# A nanobody against the strand and helix of a LytTR domain

The surface this nanobody covers is a short strand, its flanking loops and the end of a nearby helix, with hydrophobic side chains set among polar groups. It belongs to an HTH LytTR-type domain-containing protein from Emticicia.

Target sequence: MKQPKIIQKIPREKKIILMESDNNYTIIHLSDGKKLLSGYNLKFYEDRTDNQSFMRLNRSEMINKTFVKLINLDEFSLTLNNGRRVHISRRRMKAFQAWI

Starting nanobody: QVQLQESGGGLVQAGGSLRLSCAASGNISNVVFSGWYRQAPGKERELVAGIELSGKTDYADSVKGRFTISRDNAKNTVYLQMNSLKPEDTAVYYCAVGNSLDYRDPSYVNYWGQGTQVTVSS

Modelled complex:
């Protein structure tokens, strides 16, 4: 699976926490707190990422399972290790439960 | 609140088997992992086996191949089948549930059972 060079250049010790849509761009959040801006949209990355590690939870956010800290199924939300709260869309809830 | 009811502990000879059960009741809608931990005298509580909502399992190295965790979702019950028991398996076994995937660290457990004694004689 080939990734854009912006992804390939991420040092091995840094991990992607989540990818976030910004209009037609993707903001890639790294484990050290830094962000990368990619010219490819979130759909592009969704099609090229490992479904075991990454899942799109709503229109704008795709998260890495490794960084999930707390899960609040009653509130359709989870919290990542960086403190970010992410909404789980209602139509994706069944797939999310099977994936986590 | 979640209540956990453990059963199945006891005294067994080395090489024997036991099956632990943990029935959960109350508001379990946020439970994403269930597991068994154990604590021997003078030792820290450690994960023995965990099962995630997806069905993914996690085992301590010392019990792999001998212990099996399983879940009956209809009964909200988690089981630990313990085969080929050894004296070093002697401990109080605790059922646990929570809403974090960092459950190898016991501080992320939300609810604990009261514990059941497992004693393995040589």
């Amino acid at each position: 699976m080939k990734q854009p060079k912006i992804i390939q250049k991420i040092p091995r010790e840094k991990k992607i926490i989540l990818m976030e849509s910004d209009n037609n761009y993707t903001i890639i959040h790294l484990s050290d707190g830094k962000k990368l801006l990619s010219g490819y949209n979130l759909k592009f990355y969704e099609d090229r990422t490992d479904n075991q590690s990454f899942m799109r939870l709503n229109r704008s956010e795709m998260i890495n399972k490794t960084f999930v800290k707390l899960i609040n199924l009653d509130e359709f939300s989870l919290t990542l290790n960086n403190g970010r709260r992410v909404h789980i869309s209602r139509r994706r809830m069944k797939a999310f439960q099977a994936w986590i | 609140q979640v209540q956990l009811q453990e059963s199945g502990g006891g005294l067994v000879q080395a090489g024997g088997s036991l099956r632990l059960s943990c029935a959960a009741s109350g508001n379990i809608s946020n439970v994403v992992f269930s597991g068994w931990y154990r604590q021997a005298p003078g030792k820290e509580r450690e994960l023995v086996a965990g099962i995630e909502l997806s069905g993914k399992t996690d085992y301590a190295d010392s019990v792999k191949g001998r212990f099996t965790i399983s879940r009956d979702n209809a009964k909200n019950t988690v089981y630990l089948q313990m085969n080929s028991l050894k004296p070093e398996d002697t401990a109080v076994y605790y059922c646990a549930v929570g809403n974090s995937l960092d459950y190898r660290d016991p501080s992320y457990v939300n609810y604990w059972g009261q514990g059941t004694q497992v004693t393995v004689s040589s």

Numbering runs sequentially along each chain, without an antibody scheme, and residues belong to the nanobody unless marked as the target's. At the start, CDR1 lies by target I71 to D74, CDR2 meets target Q97 and I100, and CDR3 follows target V68 to N72.

Nothing here is measured: both the structures and the binding outcomes are computed predictions. In each round, a script mutates the best design so far, called the template.

## CDR3 and CDR1 along the strand

Problem 1: What is the predicted verdict on L101T in CDR3?

Solution: Detrimental, so the template stays. L101 rests against target V68 and I71, and with threonine the nanobody cannot be placed reliably. A shorter, more polar side chain probably covers this hydrophobic pair poorly.

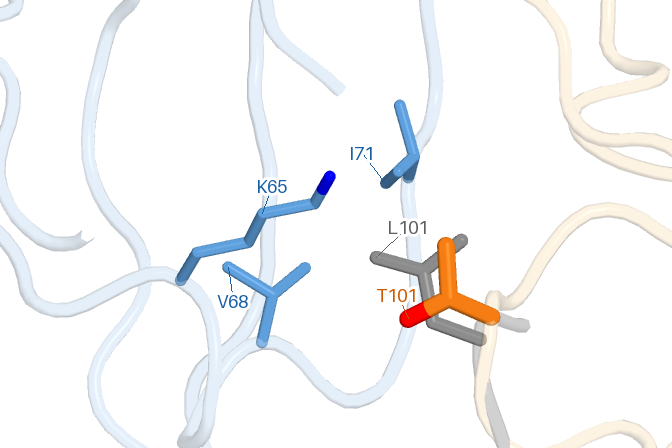
L101T overlaid on the earlier pose near target V68 and I71, with the old side chain gray, the new one orange and target residues blue. Each close-up shows one of several predicted models, with close polar atoms joined by dashes; the text follows the consensus of the predictions, so the two can differ.

Problem 2: Does predicted binding survive D102Y in CDR3 intact?

Solution: Yes, and it improves greatly, so D102Y enters the template. Aspartate only grazes target K69 and N81, whereas tyrosine packs against target V68, K69 and N81 and hydrogen-bonds to the last. Its ring plausibly suits the valine and the lysine's hydrocarbon stem. A like-charge encounter between K56 and target K65 also disappears in this model.

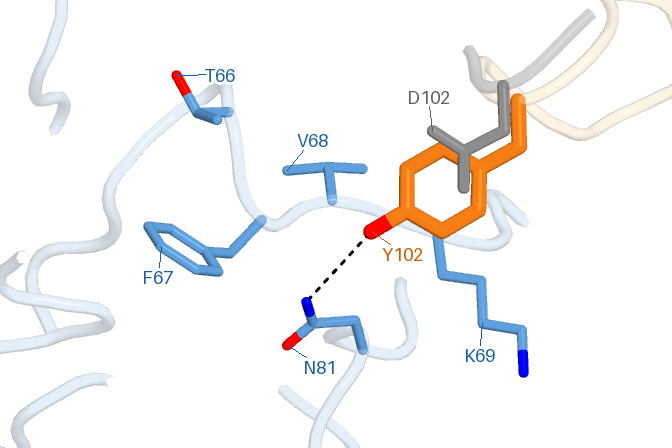
D102Y beside target V68, K69 and N81.

Problem 3: Does V32L in CDR1 leave the computed affinity intact?

Solution: No, it drops sharply, and valine stays. V32 nestles against target I71, L73 and I100, while the leucine variant has no dependable binding geometry. Both are hydrophobic, which suggests that size and branching matter here.

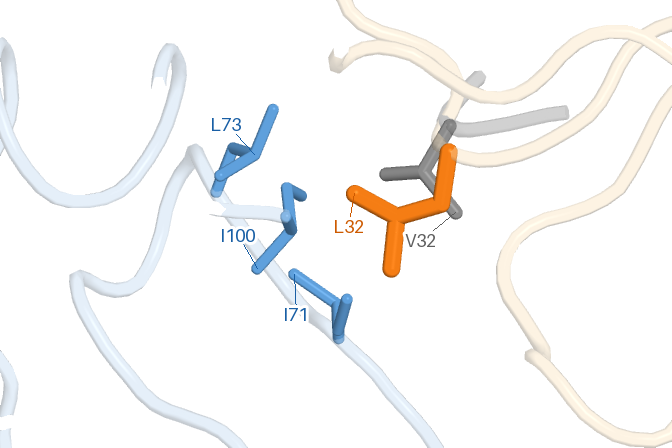
V32L overlaid on the earlier pose, with target I71, L73 and I100.

Problem 4: In which direction does Y102G in CDR3 shift predicted affinity?

Solution: Steeply downward, so tyrosine stays. Glycine has nothing to replace the ring's contacts with target V68, K69 and N81, and the complex becomes uncertain. Extra loop flexibility may add to the cost.

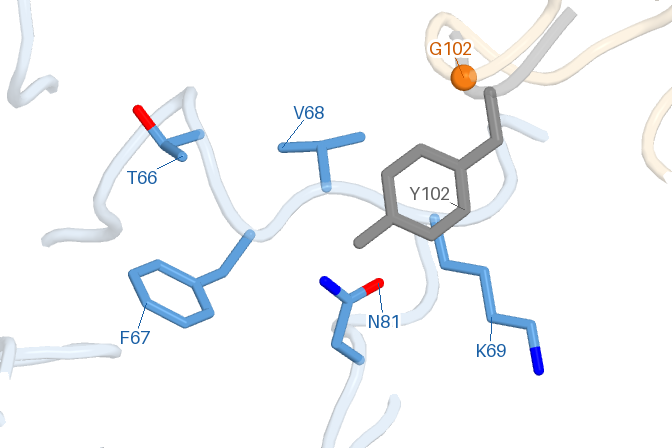
Y102G near target V68, K69 and N81.

Problem 5: Is the CDR3 variant Y108H expected to bind the target worse?

Solution: No, about equally, and the template is unchanged. Tyrosine leans on target K69, which histidine only brushes, and S54 loses its packing against target I100. Neither contact appears decisive.

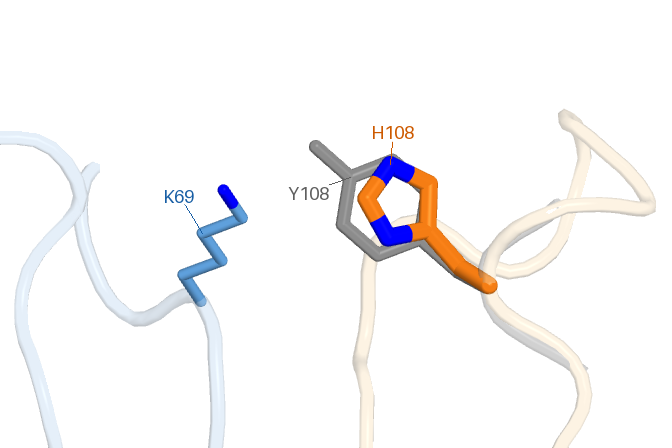
Y108H beside target K69.

Problem 6: Would dropping N30V in CDR1 from the panel mean missing a better binder?

Solution: No, drop it; predicted binding declines. N30 packs against target N72 and D74 and hydrogen-bonds to the backbone of target L73 and D74, as well as that aspartate's side chain. Valine's side chain cannot form these bonds and just skims target I71 and D74. V32 also loses target I100, and N99 loses its bond to target N72.

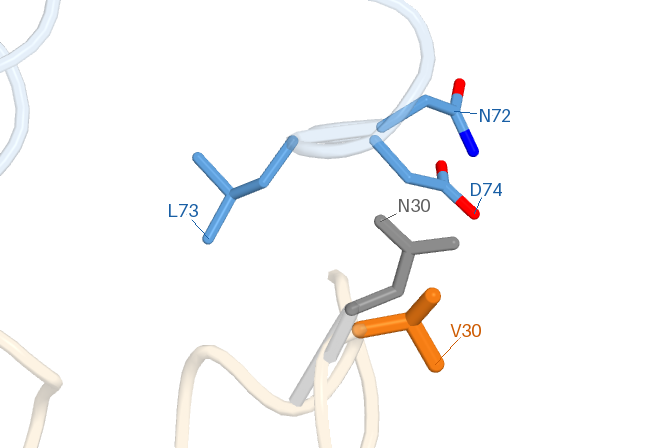
N30V beside target N72, L73 and D74.

Problem 7: What is the computed verdict on L101V with Y108F, both in CDR3?

Solution: Detrimental, and neither is kept. V101 retains a backbone hydrogen bond with target K69 but loses leucine's packing against target V68 and I71, while F108 still rests on target K69. V32, L53 and S54 all stop packing against target I100. The shorter side chain at 101 is a plausible cause, though the pair leaves that unproven.

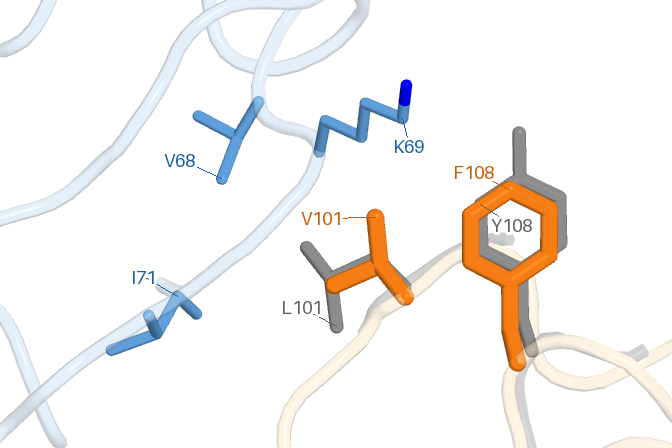
L101V and Y108F with target V68, K69 and I71.

Problem 8: Does modelled binding survive Y102P in CDR3 intact?

Solution: No, it weakens severely, and tyrosine remains. No trustworthy pose emerges. Like glycine, proline lacks the aromatic ring and hydroxyl that meet target V68, K69 and N81, so losing those groups could explain both results.

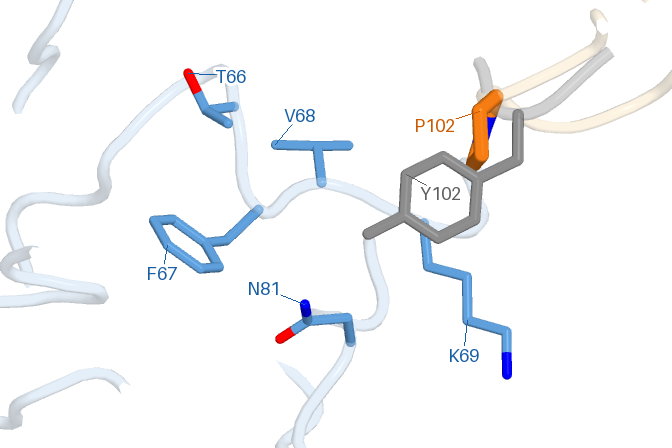
Y102P overlaid on the earlier pose near target V68, K69 and N81.

## CDR2, the helix end and the surrounding loops

Problem 9: Does E52R in CDR2 leave the nanobody's affinity unchanged?

Solution: No, predicted affinity increases, and E52R joins D102Y in the template. Glutamate hardly reaches target I100, while arginine hydrogen-bonds to its backbone. That residue ends the modelled chain, so a positive hydrogen-bond donor may suit it better than an acid. The setting could differ if the natural protein continues further.

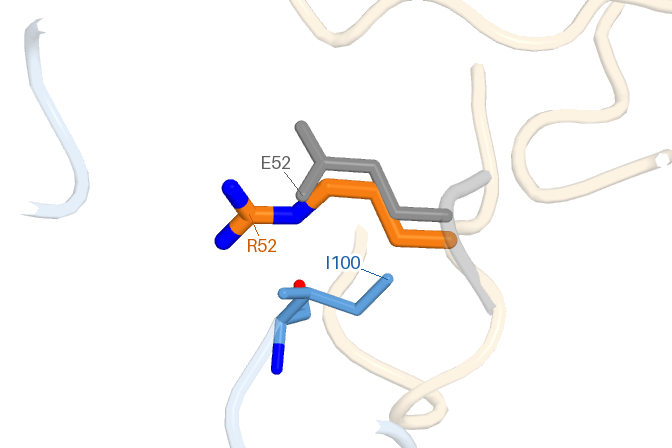
E52R beside target I100.

Problem 10: Which way does V31I in CDR1 move computed affinity?

Solution: Neither way to any clear degree, so valine stays. Although its neighbours N30 and V32 both engage the target, position 31 makes no lasting contact with either side chain.

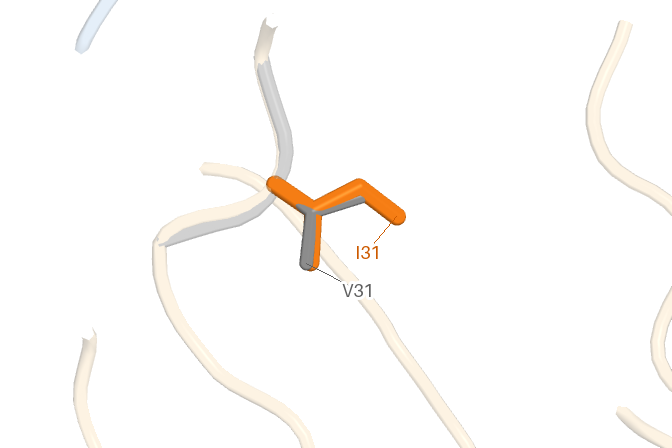
V31I, with no target residue close enough to draw.

Problem 11: Is the CDR3 variant D105N predicted to bind worse?

Solution: No, about equally, and it is not carried forward. Neither residue touches the target consistently, so the charge seems unimportant here. Y102's hydrogen bond to target N81, which comes and goes between models, reappears without evident benefit.

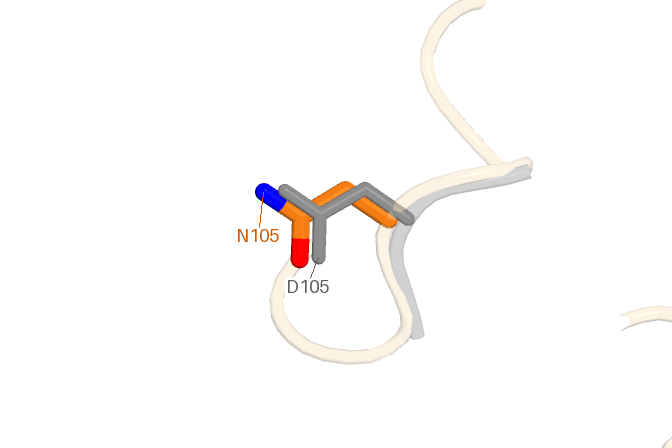
D105N, with no target residue within drawing range.

Problem 12: Would discarding N30L in CDR1 plus S54G in CDR2 mean missing a better binder?

Solution: No, discard the pair; modelled binding declines. Leucine gives up N30's contacts with target N72 to D74. S54 packs against target A98 and I100 and bonds to the latter's backbone, whereas glycine merely grazes target Q97 and A98. V32 loses target I100, although Y102 regains its bond to target N81. Either mutation could contribute to the decline.

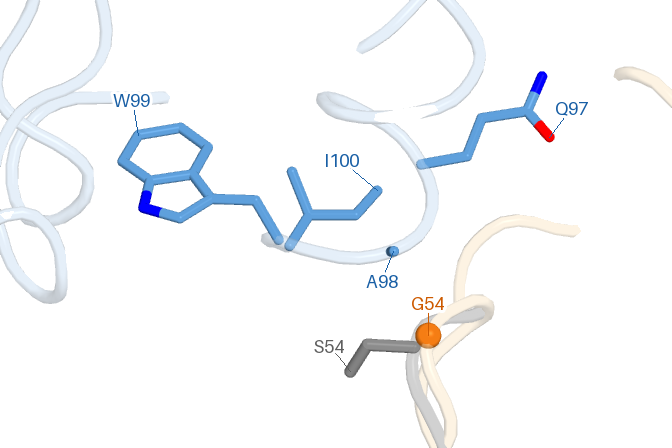
S54G near target Q97, A98 and I100.

Problem 13: What is the predicted verdict on V109L in CDR3?

Solution: Neutral, and the template stands. Neither side chain has a persistent target contact. L101 loses its packing against target I71 at no clear cost, a caution against reading too much into one contact.

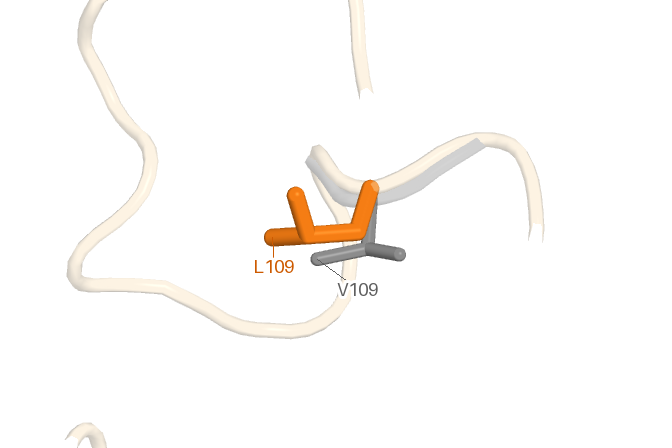
V109L, with no target residue near enough to show.

## Both ends of the strand

Problem 14: Does predicted binding survive N30S in CDR1 together with L101P in CDR3?

Solution: No, it weakens greatly, and neither is kept. Serine preserves only a hydrogen bond to target D74, perhaps being too short to reach the backbone as well. Proline keeps target V68 but loses target I71. S29's bond to target D74 and L53's packing against target Q97 also go. New contacts from R52 and S54 to target I100, and from Y102 to target T66, do not compensate.

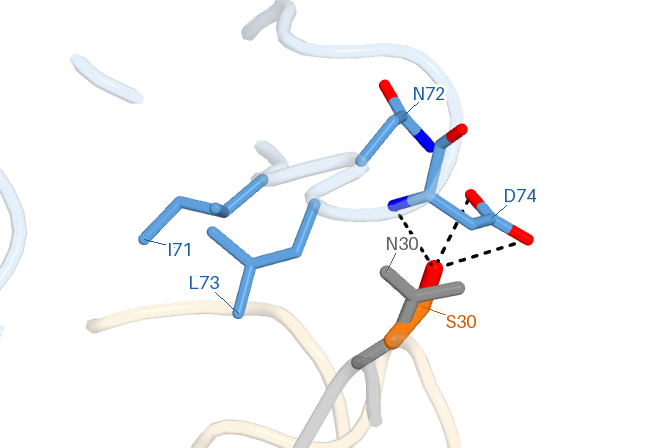
N30S beside target I71, N72, L73 and D74.

Problem 15: Do L101A and Y108D in CDR3 leave computed affinity intact?

Solution: No, it falls a long way, and the template stays. The variant finds no convincing placement. Alanine offers little to cover target V68 and I71, and aspartate removes the ring lying against target K69. Any attraction to that lysine appears insufficient, though the two effects cannot be separated.

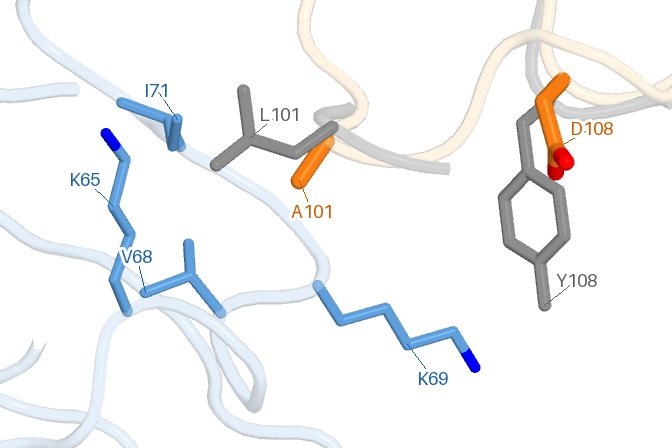
L101A and Y108D overlaid on the earlier pose, with target V68, K69 and I71.

Problem 16: In which direction does N30Y in CDR1 shift expected affinity?

Solution: Downward, so asparagine stays. Tyrosine makes no stable target contact, and V32 again loses target I100. Despite its hydroxyl, tyrosine probably has an unsuitable shape for reproducing the bonds to target L73 and D74.

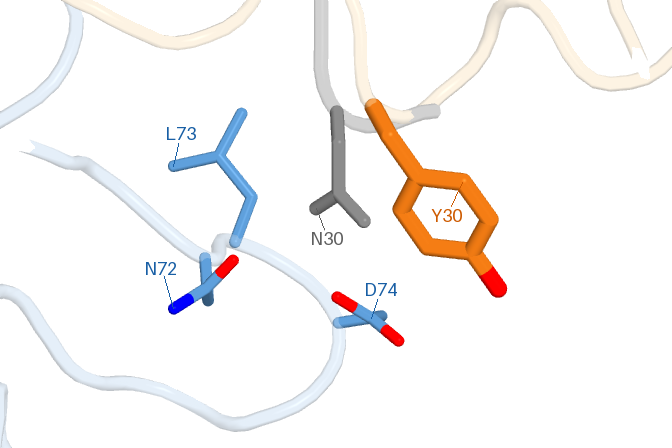
N30Y near target N72, L73 and D74.

Problem 17: Is a variant with K56G in CDR2 and L101Y in CDR3 predicted to bind worse?

Solution: Yes, worse, and both are set aside. Glycine removes a positive charge that again sits near target K65, which in principle could help. Y101 makes a backbone hydrogen bond with target K69 but trades packing against target V68 and I71 for target I100, which V32 loses. The ring may be too bulky, and the effect of K56G alone is unknown.

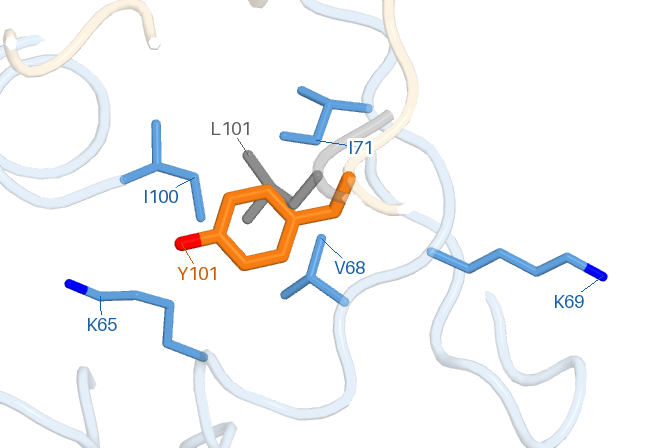
L101Y among target V68, K69, I71 and I100.

Problem 18: Would dropping S29V in CDR1 plus N110S in CDR3 mean missing a better binder?

Solution: Yes, it is predicted to bind better, and both enter the template. Valine replaces serine's hydrogen bond to target D74 with packing, while N30 stops packing against that residue. Y102 gains hydrogen bonds to target N81 and the backbone of target T66. Position 110 has no sustained contact before or after. A subtle reseating of the loops is possible, but neither mutation can take the credit alone.

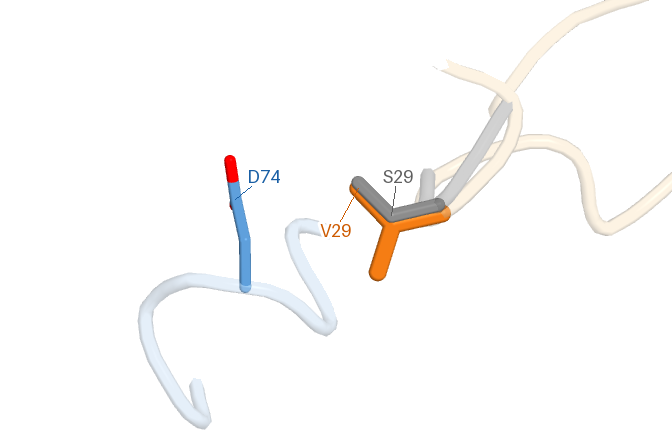
S29V beside target D74.

Problem 19: What is the computed verdict on N30R in CDR1?

Solution: Strongly detrimental, so N30 remains. Arginine lies against target L73 and D74 but makes none of asparagine's hydrogen bonds. V29 loses target D74, S54 loses target A98, and N99 loses a bond to the backbone of target I71. Geometry seems to matter more here than an opposite charge.

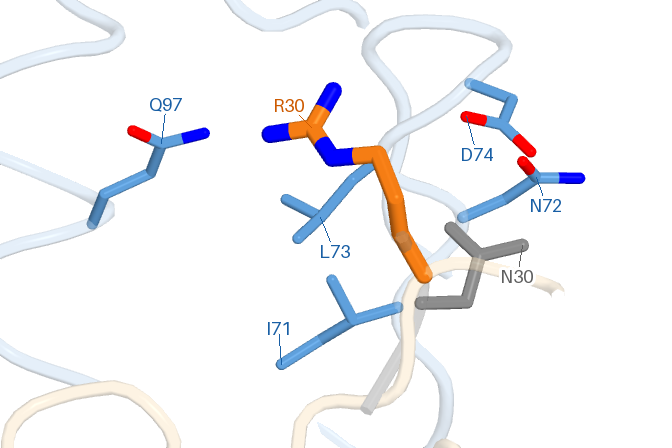
N30R near target N72, L73 and D74.

## The whole interface

The best design carries S29V, E52R, D102Y and N110S. It is predicted to bind far better than the starting nanobody, and its interface is modelled with confidence.

Final nanobody: QVQLQESGGGLVQAGGSLRLSCAASGNIVNVVFSGWYRQAPGKERELVAGIRLSGKTDYADSVKGRFTISRDNAKNTVYLQMNSLKPEDTAVYYCAVGNSLYYRDPSYVSYWGQGTQVTVSS

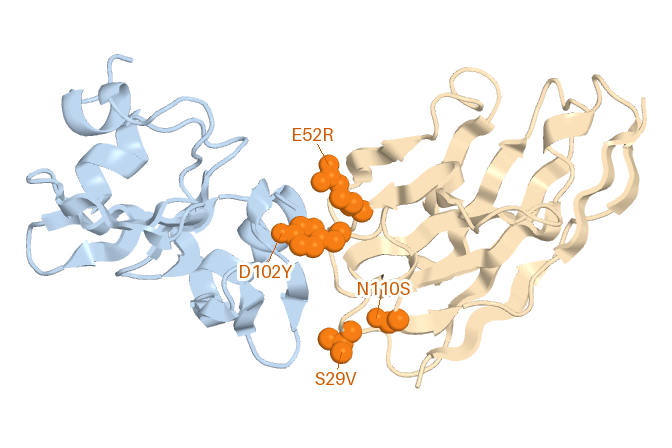
The final complex, with the target pale blue, the nanobody pale orange and the side chains changed from the start as orange spheres.

The predictions favor closely fitted hydrophobic side chains along the strand: valine at 32 against target I71, L73 and I100, and leucine at 101 against target V68 and I71. Beside them, they favor tyrosine at 102, packing across target V68, K69 and N81, and asparagine at 30, hydrogen-bonding to target L73 and D74. N99 and S100 bond to the strand's backbone and L53 rests on target Q97 and I100, though these positions are untested.

At the helix end, the models prefer arginine to glutamate at 52. In the final complex it packs against target I100 in place of its earlier hydrogen bond and, like K56, sits near the positive target K65. Valine at 29 is favored in combination with N110S, while the single mutations at 31, 105, 108 and 109 change little.

The predictions argue against enlarging V32 to leucine, replacing Y102 with glycine or proline, and giving up N30's hydrogen bonds for bulk, hydrophobicity or charge. They also disfavor every variant that replaces L101, although only threonine is tested there alone.